Computed Mutations in a Minibinder Against a Beta-Hydroxyacyl-ACP Dehydratase

The target is a beta-hydroxyacyl-ACP dehydratase from a Myxococcales bacterium, or possibly one domain of it. Enzymes of this family remove water from acyl chains during fatty acid synthesis. Every structure and every outcome below is computed; no binding has been measured.

Target sequence: MRWWFLDRIDALTSGETARGRKGCAGSEDYFADHFPGFPVVPGVVQIEALAQLSGKLVEVTVYDTDRRWVWPILSMVRKAKFRRFVRPGDTLVLHSKLLEIRQESAICRVHGEVDGAKTIDAELLFVFSPEGLDGDEAQAKLERLERENLKILWPGYADWARAHTPEAP

Starting binder, a 64-residue minibinder: HNFSDKEIQAINLYTSLVLLLKMIPDGKYPKLVLKDGVMQWDEIINKKELIKLIKETKEKYFGQ

Folding the sequences together gives this model.
């Protein structure tokens, strides 16, 4: 089962920031009642949505600088503070700021909001191999899949792709 | 508006741990804990350890 917690990338500035969203439909499985009479979006769902947005920010940033796709994996959560609950029917607006990027890691400062009120803030650490997958064919397949995901998620993808790849649209 | 800051953290932690057990098929789980009033994770645990952490978290933050 694929975890689709990032529904759209509303804005992305390579090397700097991204903004996205997650719709929190009442039919989603994580609202199974572990806290009777009070369904909430668990903190880990908020963190994973923010991590997926941050991962796309890192992917685009590394491609812009190194012309290589990487696979950021969330390795650490620091100082995740929950401010308000996220409830069924909310739209969780996601914000990521790239604080630091190195050859094998990146740090993002993130926050979520609902209706303009902050729900979570945290610092996320990602690790990735600059070498990618073994073999050029596996790496190319992975890059194609990630480009298709970005095309689905990010209305700005076409403008970015024209500026940063030799492929015709 | 009836939840304290501590309750908001604890509810988000507990629901997260329970969801991890239900939804992750591979048996590798982030060890989510509260330290100094914030959630953090820098360690991976197995299913047995997660079940124990869920029980400990429930006892620590929600009673017996």
């Amino acid at each position: 089962m694929r975890w689709w917690f990032l529904d759209r990338i509303d804005a992305l500035t390579s090397g700097e920031t991204a903004r996205g969203r997650k719709g929190c439909a009442g039919s989603e499985d994580y609202f199974a009642d572990h806290f009777p009479g009070f369904p909430v979006v668990p903190g880990v769902v908020q963190i994973e949505a923010l991590a997926q947005l941050s991962g796309k920010l890192v992917e685009v940033t590394v491609y812009d600088t190194d012309r290589r796709w990487v696979w950021p994996i969330l390795s650490m959560v620091r100082k995740a503070k929950f401010r308000r609950f996220v409830r069924p029917g909310d739209t969780l607006v996601l914000h990521s700021k790239l604080l630091e990027i190195r050859q094998e890691s990146a740090i993002c400062r993130v926050h979520g909001e609902v209706d303009g009120a902050k729900t979570i803030d945290a610092e996320l650490l990602f690790v990735f191999s600059p070498e990618g997958l073994d073999g050029d064919e596996a790496q190319a397949k992975l890059e194609r899949l990630e480009r298709e995901n970005l095309k689905i998620l990010w209305p700005g993808y076409a403008d970015w792709a024209r500026a940063h790849t030799p492929e015709a649209p | 508006h009836n939840f304290s800051d501590k309750e908001i953290q604890a509810i988000n932690l507990y629901t997260s741990l329970v969801l991890l057990l239900k939804m992750i098929p591979d048996g590798k789980y982030p060890k989510l804990v509260l330290k100094d009033g914030v959630m953090q994770w820098d360690e991976i645990i197995n299913k047995k350890e997660l079940i124990k952490l869920i029980k400990e978290t429930k006892e620590k933050y929600f009673g017996q």

The target site combines a greasy, aromatic surface with an exposed strand. Loop residues F35, F38, P42 and F85 lie near helix residues G43 and V44, while the strand running from S75 to F82 offers backbone groups for pairing. W3, F5 and Y30 add further aromatic surface, and D33, K81 and R84 bring charge.

In the starting model, the binder's first helix covers much of this surface. Its I8, I11, L19 and L20 supply hydrophobic contacts, D5 forms a salt bridge with target K81, and N12 and S16 hydrogen-bond to target backbone. F3, just before the helix, sits against target F35, F38 and F85. The binder's second strand pairs with the target strand through M39 and W41.

The first mutant carries F3M, L19F, W41H and F62H. In the starting design, F3 meets the target's phenylalanine cluster, L19 touches target Y30 and P42, W41 lies along target L74 to V77 and pairs with V77, and F62 makes only marginal contact with target F35. Predicted binding is greatly reduced. The model no longer places the binder with confidence, so no new contacts can be read. Loss of aromatic surface at three positions may contribute, but the mutations are not separated.

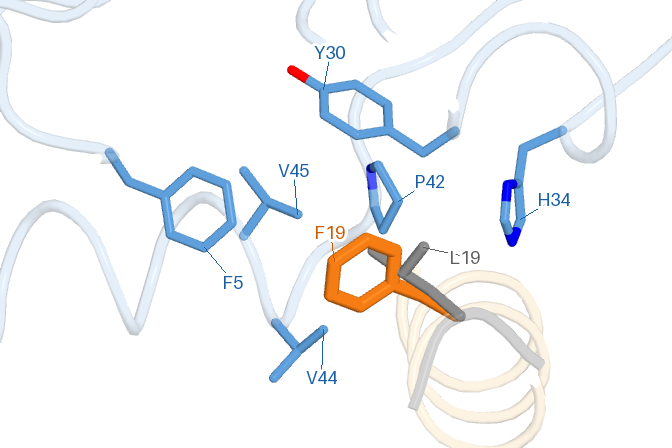
Close-up of L19F, with the old side chain in gray, the new one in orange and target residues F5, Y30, H34, P42, V44 and V45 in blue. These views use one predicted model apiece and draw its polar contacts as dashes; some don't hold up in repeat predictions, and the text doesn't count them.

The next mutant combines F3M, L20K, M23L and G37F. L20 rests on target V44, M23 on target W3, and G37 lies at the edge of target K81. The calculation strongly disfavors this set. M3 keeps F38 and F85 but loses F35, L23 loses W3, and K20 still lies against V44. Binder K22 gains a salt bridge with target D33, which does not compensate. A charged lysine beside a hydrophobic valine is a plausible cost.

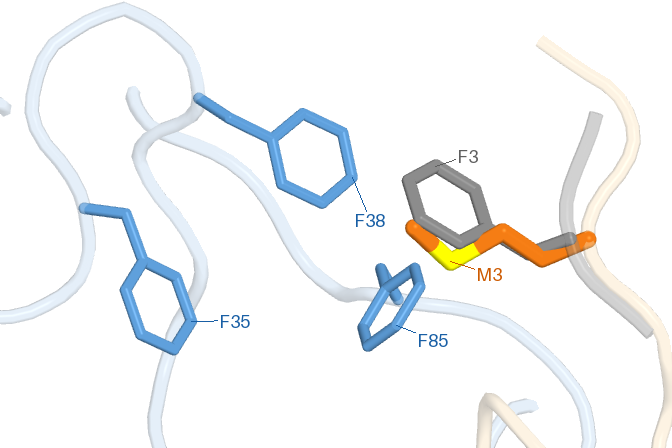
Close-up of F3M beside target residues F35, F38 and F85.

F3A, I8V, V18L and L20K come together in another mutant of the starting design. I8 contacts target F82 and F85, and V18 contacts target H34; F3 and L20 have the roles already described. This mutant is predicted to bind far worse, again without a reliable placement. Alanine and valine are smaller than the residues they replace, so a thinner hydrophobic contact is a reasonable inference, though the four effects cannot be divided.

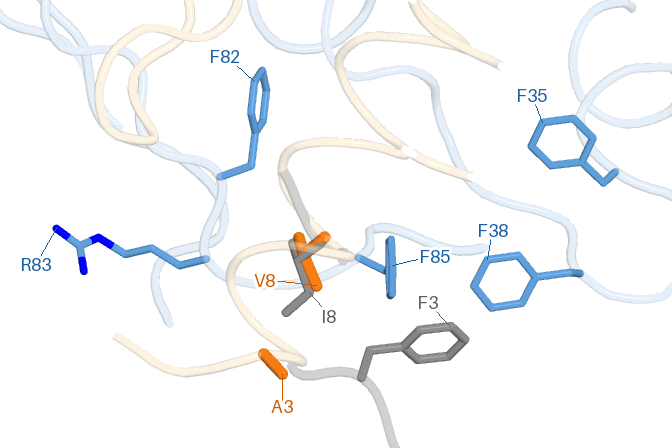
Close-up of I8V and F3A near target residues F35, F38, F82, R83 and F85.

I11M is tested alone. I11 sits mid-helix against target F35 and F85. Predicted binding is reduced. M11 actually reaches one more aromatic, F38, while binder K22 pairs with target D33 and binder M23 touches target F5. The contacts therefore do not explain the lower rank.

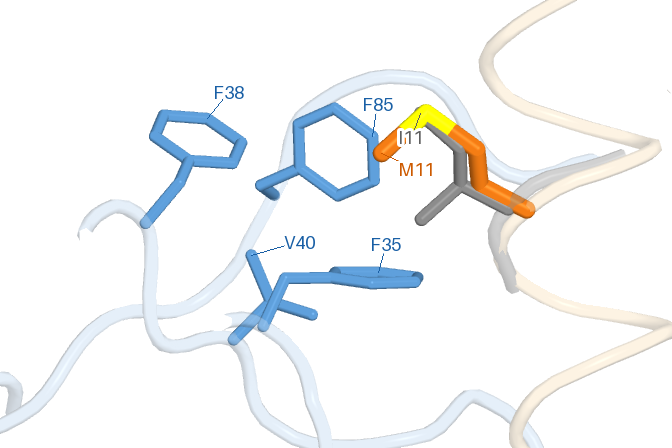
Close-up of I11M with target residues F35, F38, V40 and F85.

The following mutant has F3Y, S16L, V18M and Q40E. S16 hydrogen-bonds through its side chain to the backbone of target G43 and V44, while Q40, on the second strand, only grazes target V77, R78 and K79. The mutant ranks far lower than the running best, which is still the starting design, and its binding pose is uncertain. S16L removes a hydroxyl that had backbone partners, a likely loss, but its share is unknown.

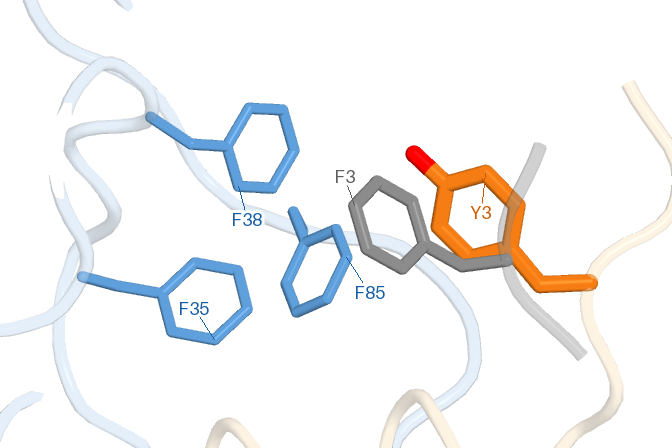
Close-up of F3Y, with the mutant laid onto the earlier design's pose, near target residues F35, F38 and F85.

L19F, M39F and Q40H form the next set. M39 pairs through its backbone with target A80 and covers target F82 with its side chain. The set is disfavored by the calculation. F19 spreads over F5, Y30, P42, V44 and V45, but F39 loses the backbone pairing with A80, H40 has no stable contact, and neighboring W41 loses its pairing with V77. Weakened strand pairing is the likeliest cost, perhaps from the added bulk on the strand.

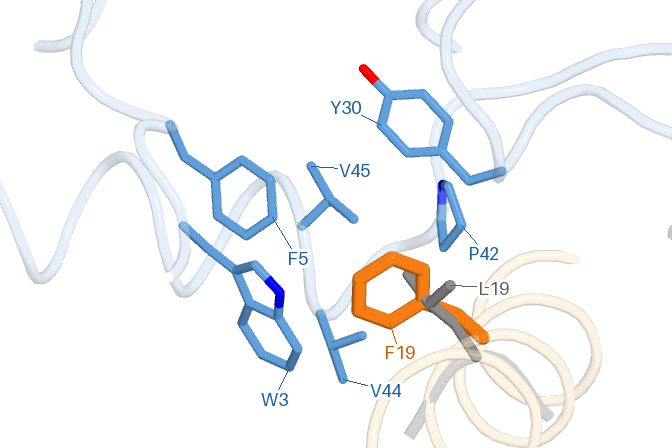
Close-up of L19F with target residues W3, F5, Y30, P42, V44 and V45.

I11N, L20F and M23F alter three contact positions along the helix: I11 over target F35 and F85, L20 over V44, and M23 over W3. Predicted binding falls sharply, and the pose cannot be trusted. Asparagine is polar and poorly matched to an aromatic surface, which may matter here; the two phenylalanines are not tested apart from it.

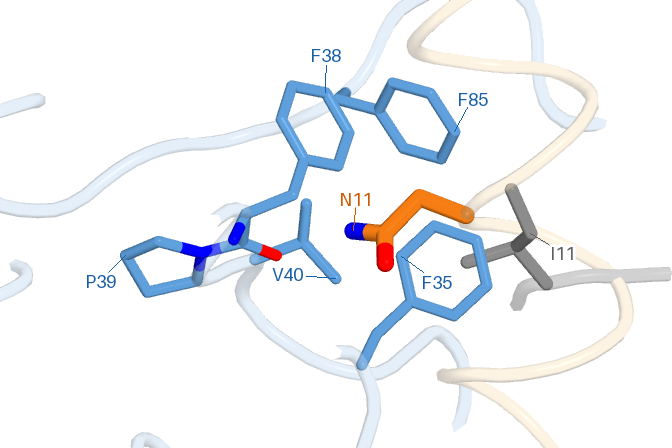
Close-up of I11N, with the mutant laid onto the earlier design's pose, near target residues F35, F38, P39, V40 and F85.

In the next mutant, I11M returns alongside T15S and M39V. T15 rests on target P42, and M39 holds its place on the strand beside A80 and F82. Predicted binding is improved, and this mutant becomes the running best. M11 spans F35, F38 and F85; S15 touches H34, F35 and P42; V39 keeps both the pairing with A80 and the contact with F82. Binder N12 also gains hydrogen bonds with G43 and Q46. Since I11M alone is unfavorable in the starting design, the benefit depends on its companions, perhaps because smaller side chains at 15 and 39 allow a closer fit.

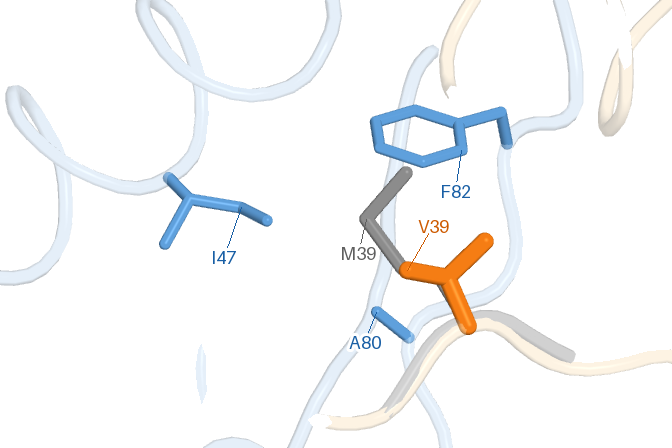
Close-up of M39V with target residues I47, A80 and F82.

N12H, V38Y, Q40Y and W41I are added to that design. N12 hydrogen-bonds with target G43 and Q46 and touches F82, V38 lies on K79 and K81, Q40 is marginal near V77, and W41 covers L74 to V77. The combination ranks higher and replaces the running best. H12 keeps hydrogen bonds to G43 and Q46 and adds F85, Y40 now lies on R78 and K79, and I41 retains the V77 pairing despite a smaller footprint. The larger aromatic surface at 12 and 40 is a plausible gain, although no single mutation can be credited.

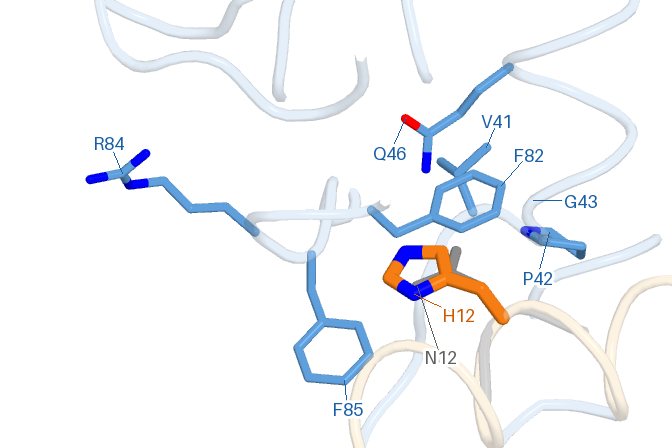
Close-up of N12H with target residues V41, P42, G43, Q46, F82, R84 and F85.

S16A, I24L and V39A are then made together. S16 bonds to the backbone of target G43 and V44, I24 touches target W3, and V39 covers F82 while pairing with A80. The mutant is predicted to bind far worse, with no dependable pose. Alanine at 16 cannot make the serine's side-chain hydrogen bonds, and alanine at 39 offers little hydrophobic surface; either could contribute.

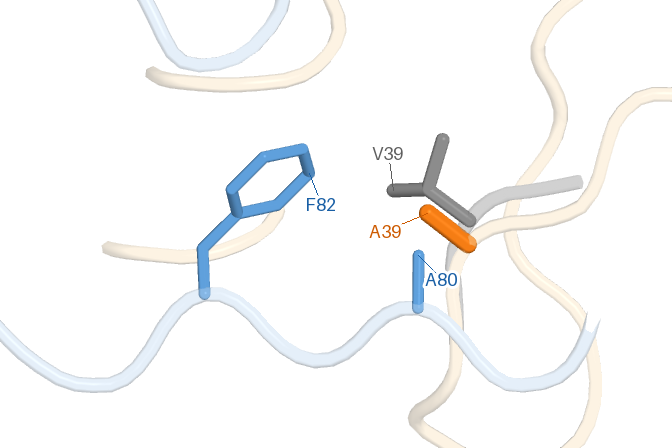
Close-up of V39A with target residues A80 and F82.

I41K is a single mutation on the strand, where I41 touches target V77 and pairs with its backbone. Predicted binding is essentially unchanged, so the running best stays. K41 keeps both interactions and adds a side-chain hydrogen bond to the backbone of S75. The preserved backbone pairing probably explains the tolerance.

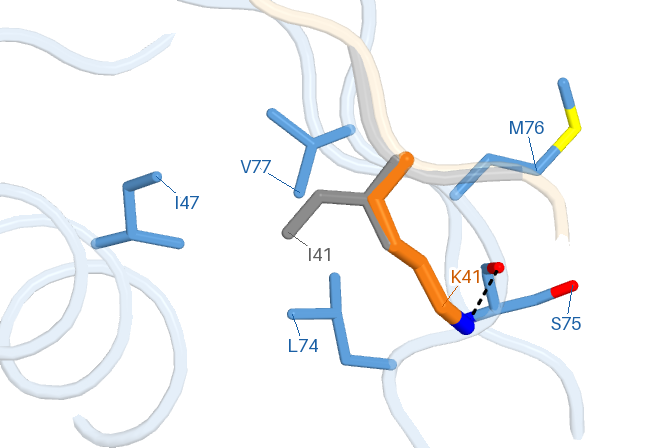
Close-up of I41K with target residues I47, L74, S75, M76 and V77.

F3Y, M11I and L19A are combined next. At this stage F3 touches target F38 and F85, M11 touches F35, F38 and F85, and L19 touches Y30 and P42. The mutant ranks level with the running best, which is kept. Y3 holds both phenylalanines, I11 gives up F38, and A19 gives up Y30. Tyrosine preserves an aromatic ring at position 3, but gains and losses within the set could be cancelling.

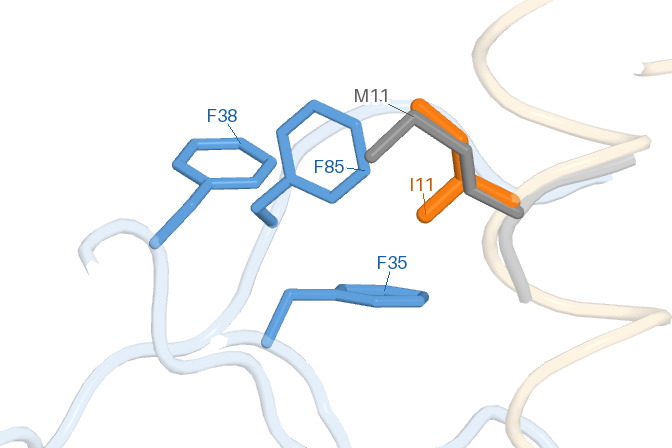
Close-up of M11I with target residues F35, F38 and F85.

L32M is made alone, in a loop after the first helix. L32 has no stable target contact in the running best. Predicted binding is improved, and L32M is carried forward. M32 now rests on target V44, a contact the leucine made in the starting design. Methionine's longer, flexible side chain probably reaches this hydrophobic patch more readily.

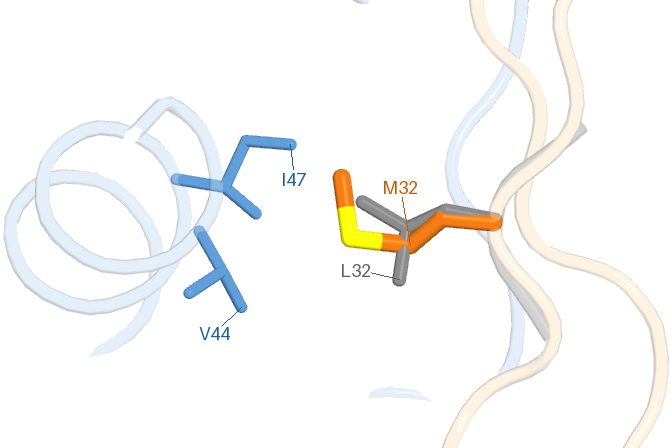
Close-up of L32M with target residues V44 and I47.

Q9M, M23N, M32F and V39L follow. Q9 hydrogen-bonds to the backbone of target F82, M23 touches W3 and F5, M32 touches V44, and V39 covers F82. The calculation ranks this mutant lower. M9 lies on K81 and F82 without the hydrogen bond, N23 has no stable contact, and L39 shifts from F82 to A80. F32 still meets V44, but binder D5 loses its salt bridge with K81. Polar asparagine is a poor match for W3 and F5, one likely cost among several.

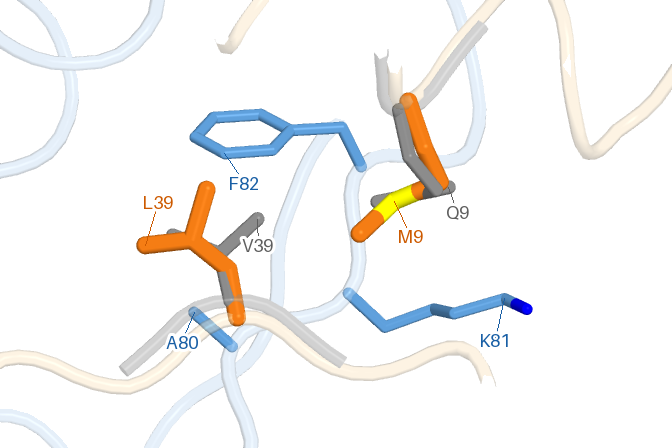
Close-up of V39L and Q9M with target residues A80, K81 and F82.

F3L, D5E and I41K are introduced together. F3 contacts target F38 and F85, D5 forms the salt bridge with K81, and I41 pairs with V77. Predicted binding is greatly reduced. L3 keeps only F85, while E5 retains the salt bridge and K41 retains the pairing. Losing the aromatic ring at position 3 is a plausible contributor, but the surviving contacts do not account for so large a drop.

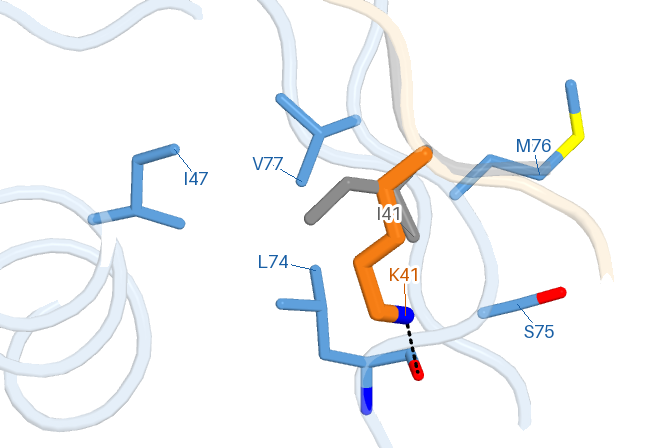
Close-up of I41K with target residues I47, L74, S75, M76 and V77.

M11W, S15T and S16Y change one stretch of the helix. M11 covers target F35, F38 and F85, S15 touches H34, F35 and P42, and S16 bonds to the backbone of G43 and V44. This mutant is strongly disfavored, and its placement is unreliable. All three replacements are larger, so crowding is a fair inference, though T15 is accommodated in the starting design.

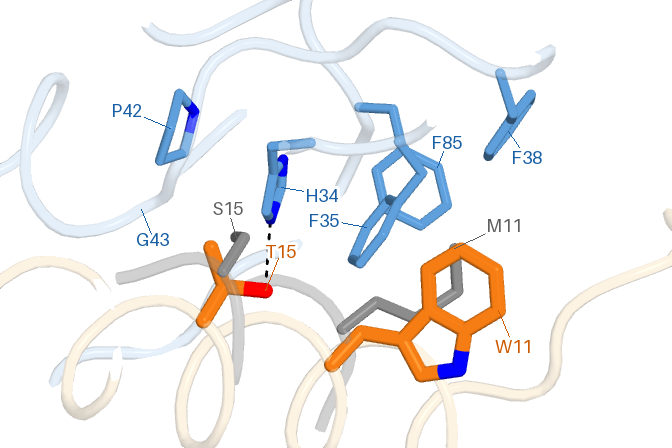
Close-up of S15T and M11W with target residues H34, F35, F38, P42, G43 and F85.

H12Y, M23L and V39M are also combined. H12 bonds with target G43 and Q46 and touches F82 and F85, M23 meets W3 and F5, and V39 pairs with A80. The mutant is predicted to bind far worse. Y12 gains contacts with P42 and R84 and hydrogen bonds to the backbone of R84 and V86, but loses its backbone bond with G43. L23 loses F5, and binder M32 moves from V44 to F82. The added contacts make the size of the drop hard to explain.

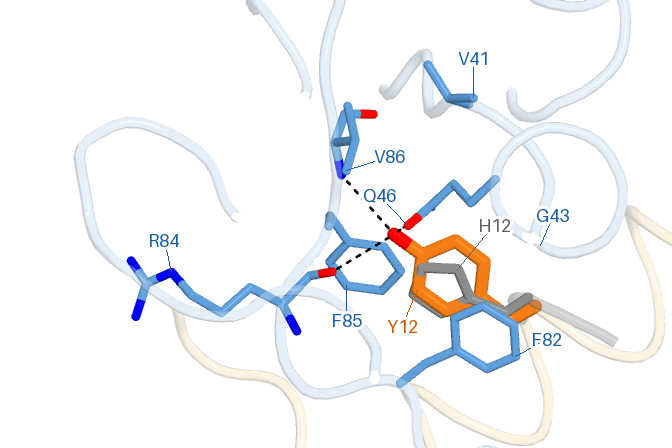
Close-up of H12Y with target residues V41, G43, Q46, F82, R84, F85 and V86.

The best design overall is therefore the one completed by L32M. It differs from the start by I11M, N12H, T15S, L32M, V38Y, M39V, Q40Y and W41I, is predicted to bind far better, and has a confidently modelled interface.

Final binder sequence: HNFSDKEIQAMHLYSSLVLLLKMIPDGKYPKMVLKDGYVYIDEIINKKELIKLIKETKEKYFGQ

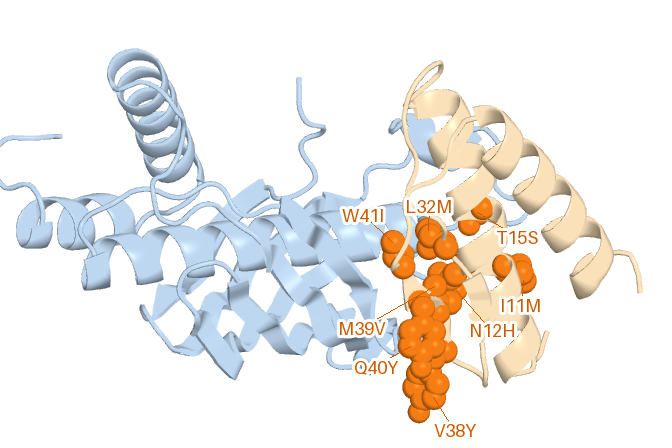
The whole final complex, with the target in pale blue, the binder in pale orange and the side chains that differ from the start as orange spheres.

For this target, the predictions favor a mostly hydrophobic helix with a few well-placed polar groups, beside a strand that keeps its backbone pairing. At position 3, an aromatic side chain suits target F38 and F85: sets containing M, A or L all rank far lower, while Y appears once in a poor set and once in a neutral one. Position 11 wants a medium-sized hydrophobic residue. M helps only in company, I is tolerated later, and sets with N or W fare badly.

Position 12 favors H, which joins hydrogen bonding to aromatic contact; Y appears only in a much poorer set. Small S fits position 15, and S at 16 looks valuable for its bonds to the backbone of G43 and V44, since every set replacing it does far worse. L at 20 suits V44, whereas sets with K or F there are strongly disfavored. M at 23 serves W3 and F5 better than any tested alternative, always within sets. M at 32 has the clearest support, because its improvement is isolated.

On the strand, V at 39 balances cover over F82 with pairing to A80; sets with A, L, F or M there all rank lower. Y at 38 and 40 belongs to a favorable set, and position 41 accepts I or K as long as pairing with V77 persists. D5 offers the negative charge that suits K81. The main things to avoid are polar or charged side chains against the hydrophobic patches, loss of the serine at 16, and bulk that disturbs the strand. Extra contacts alone are a weak guide, as I11M on its own and the H12Y set both show.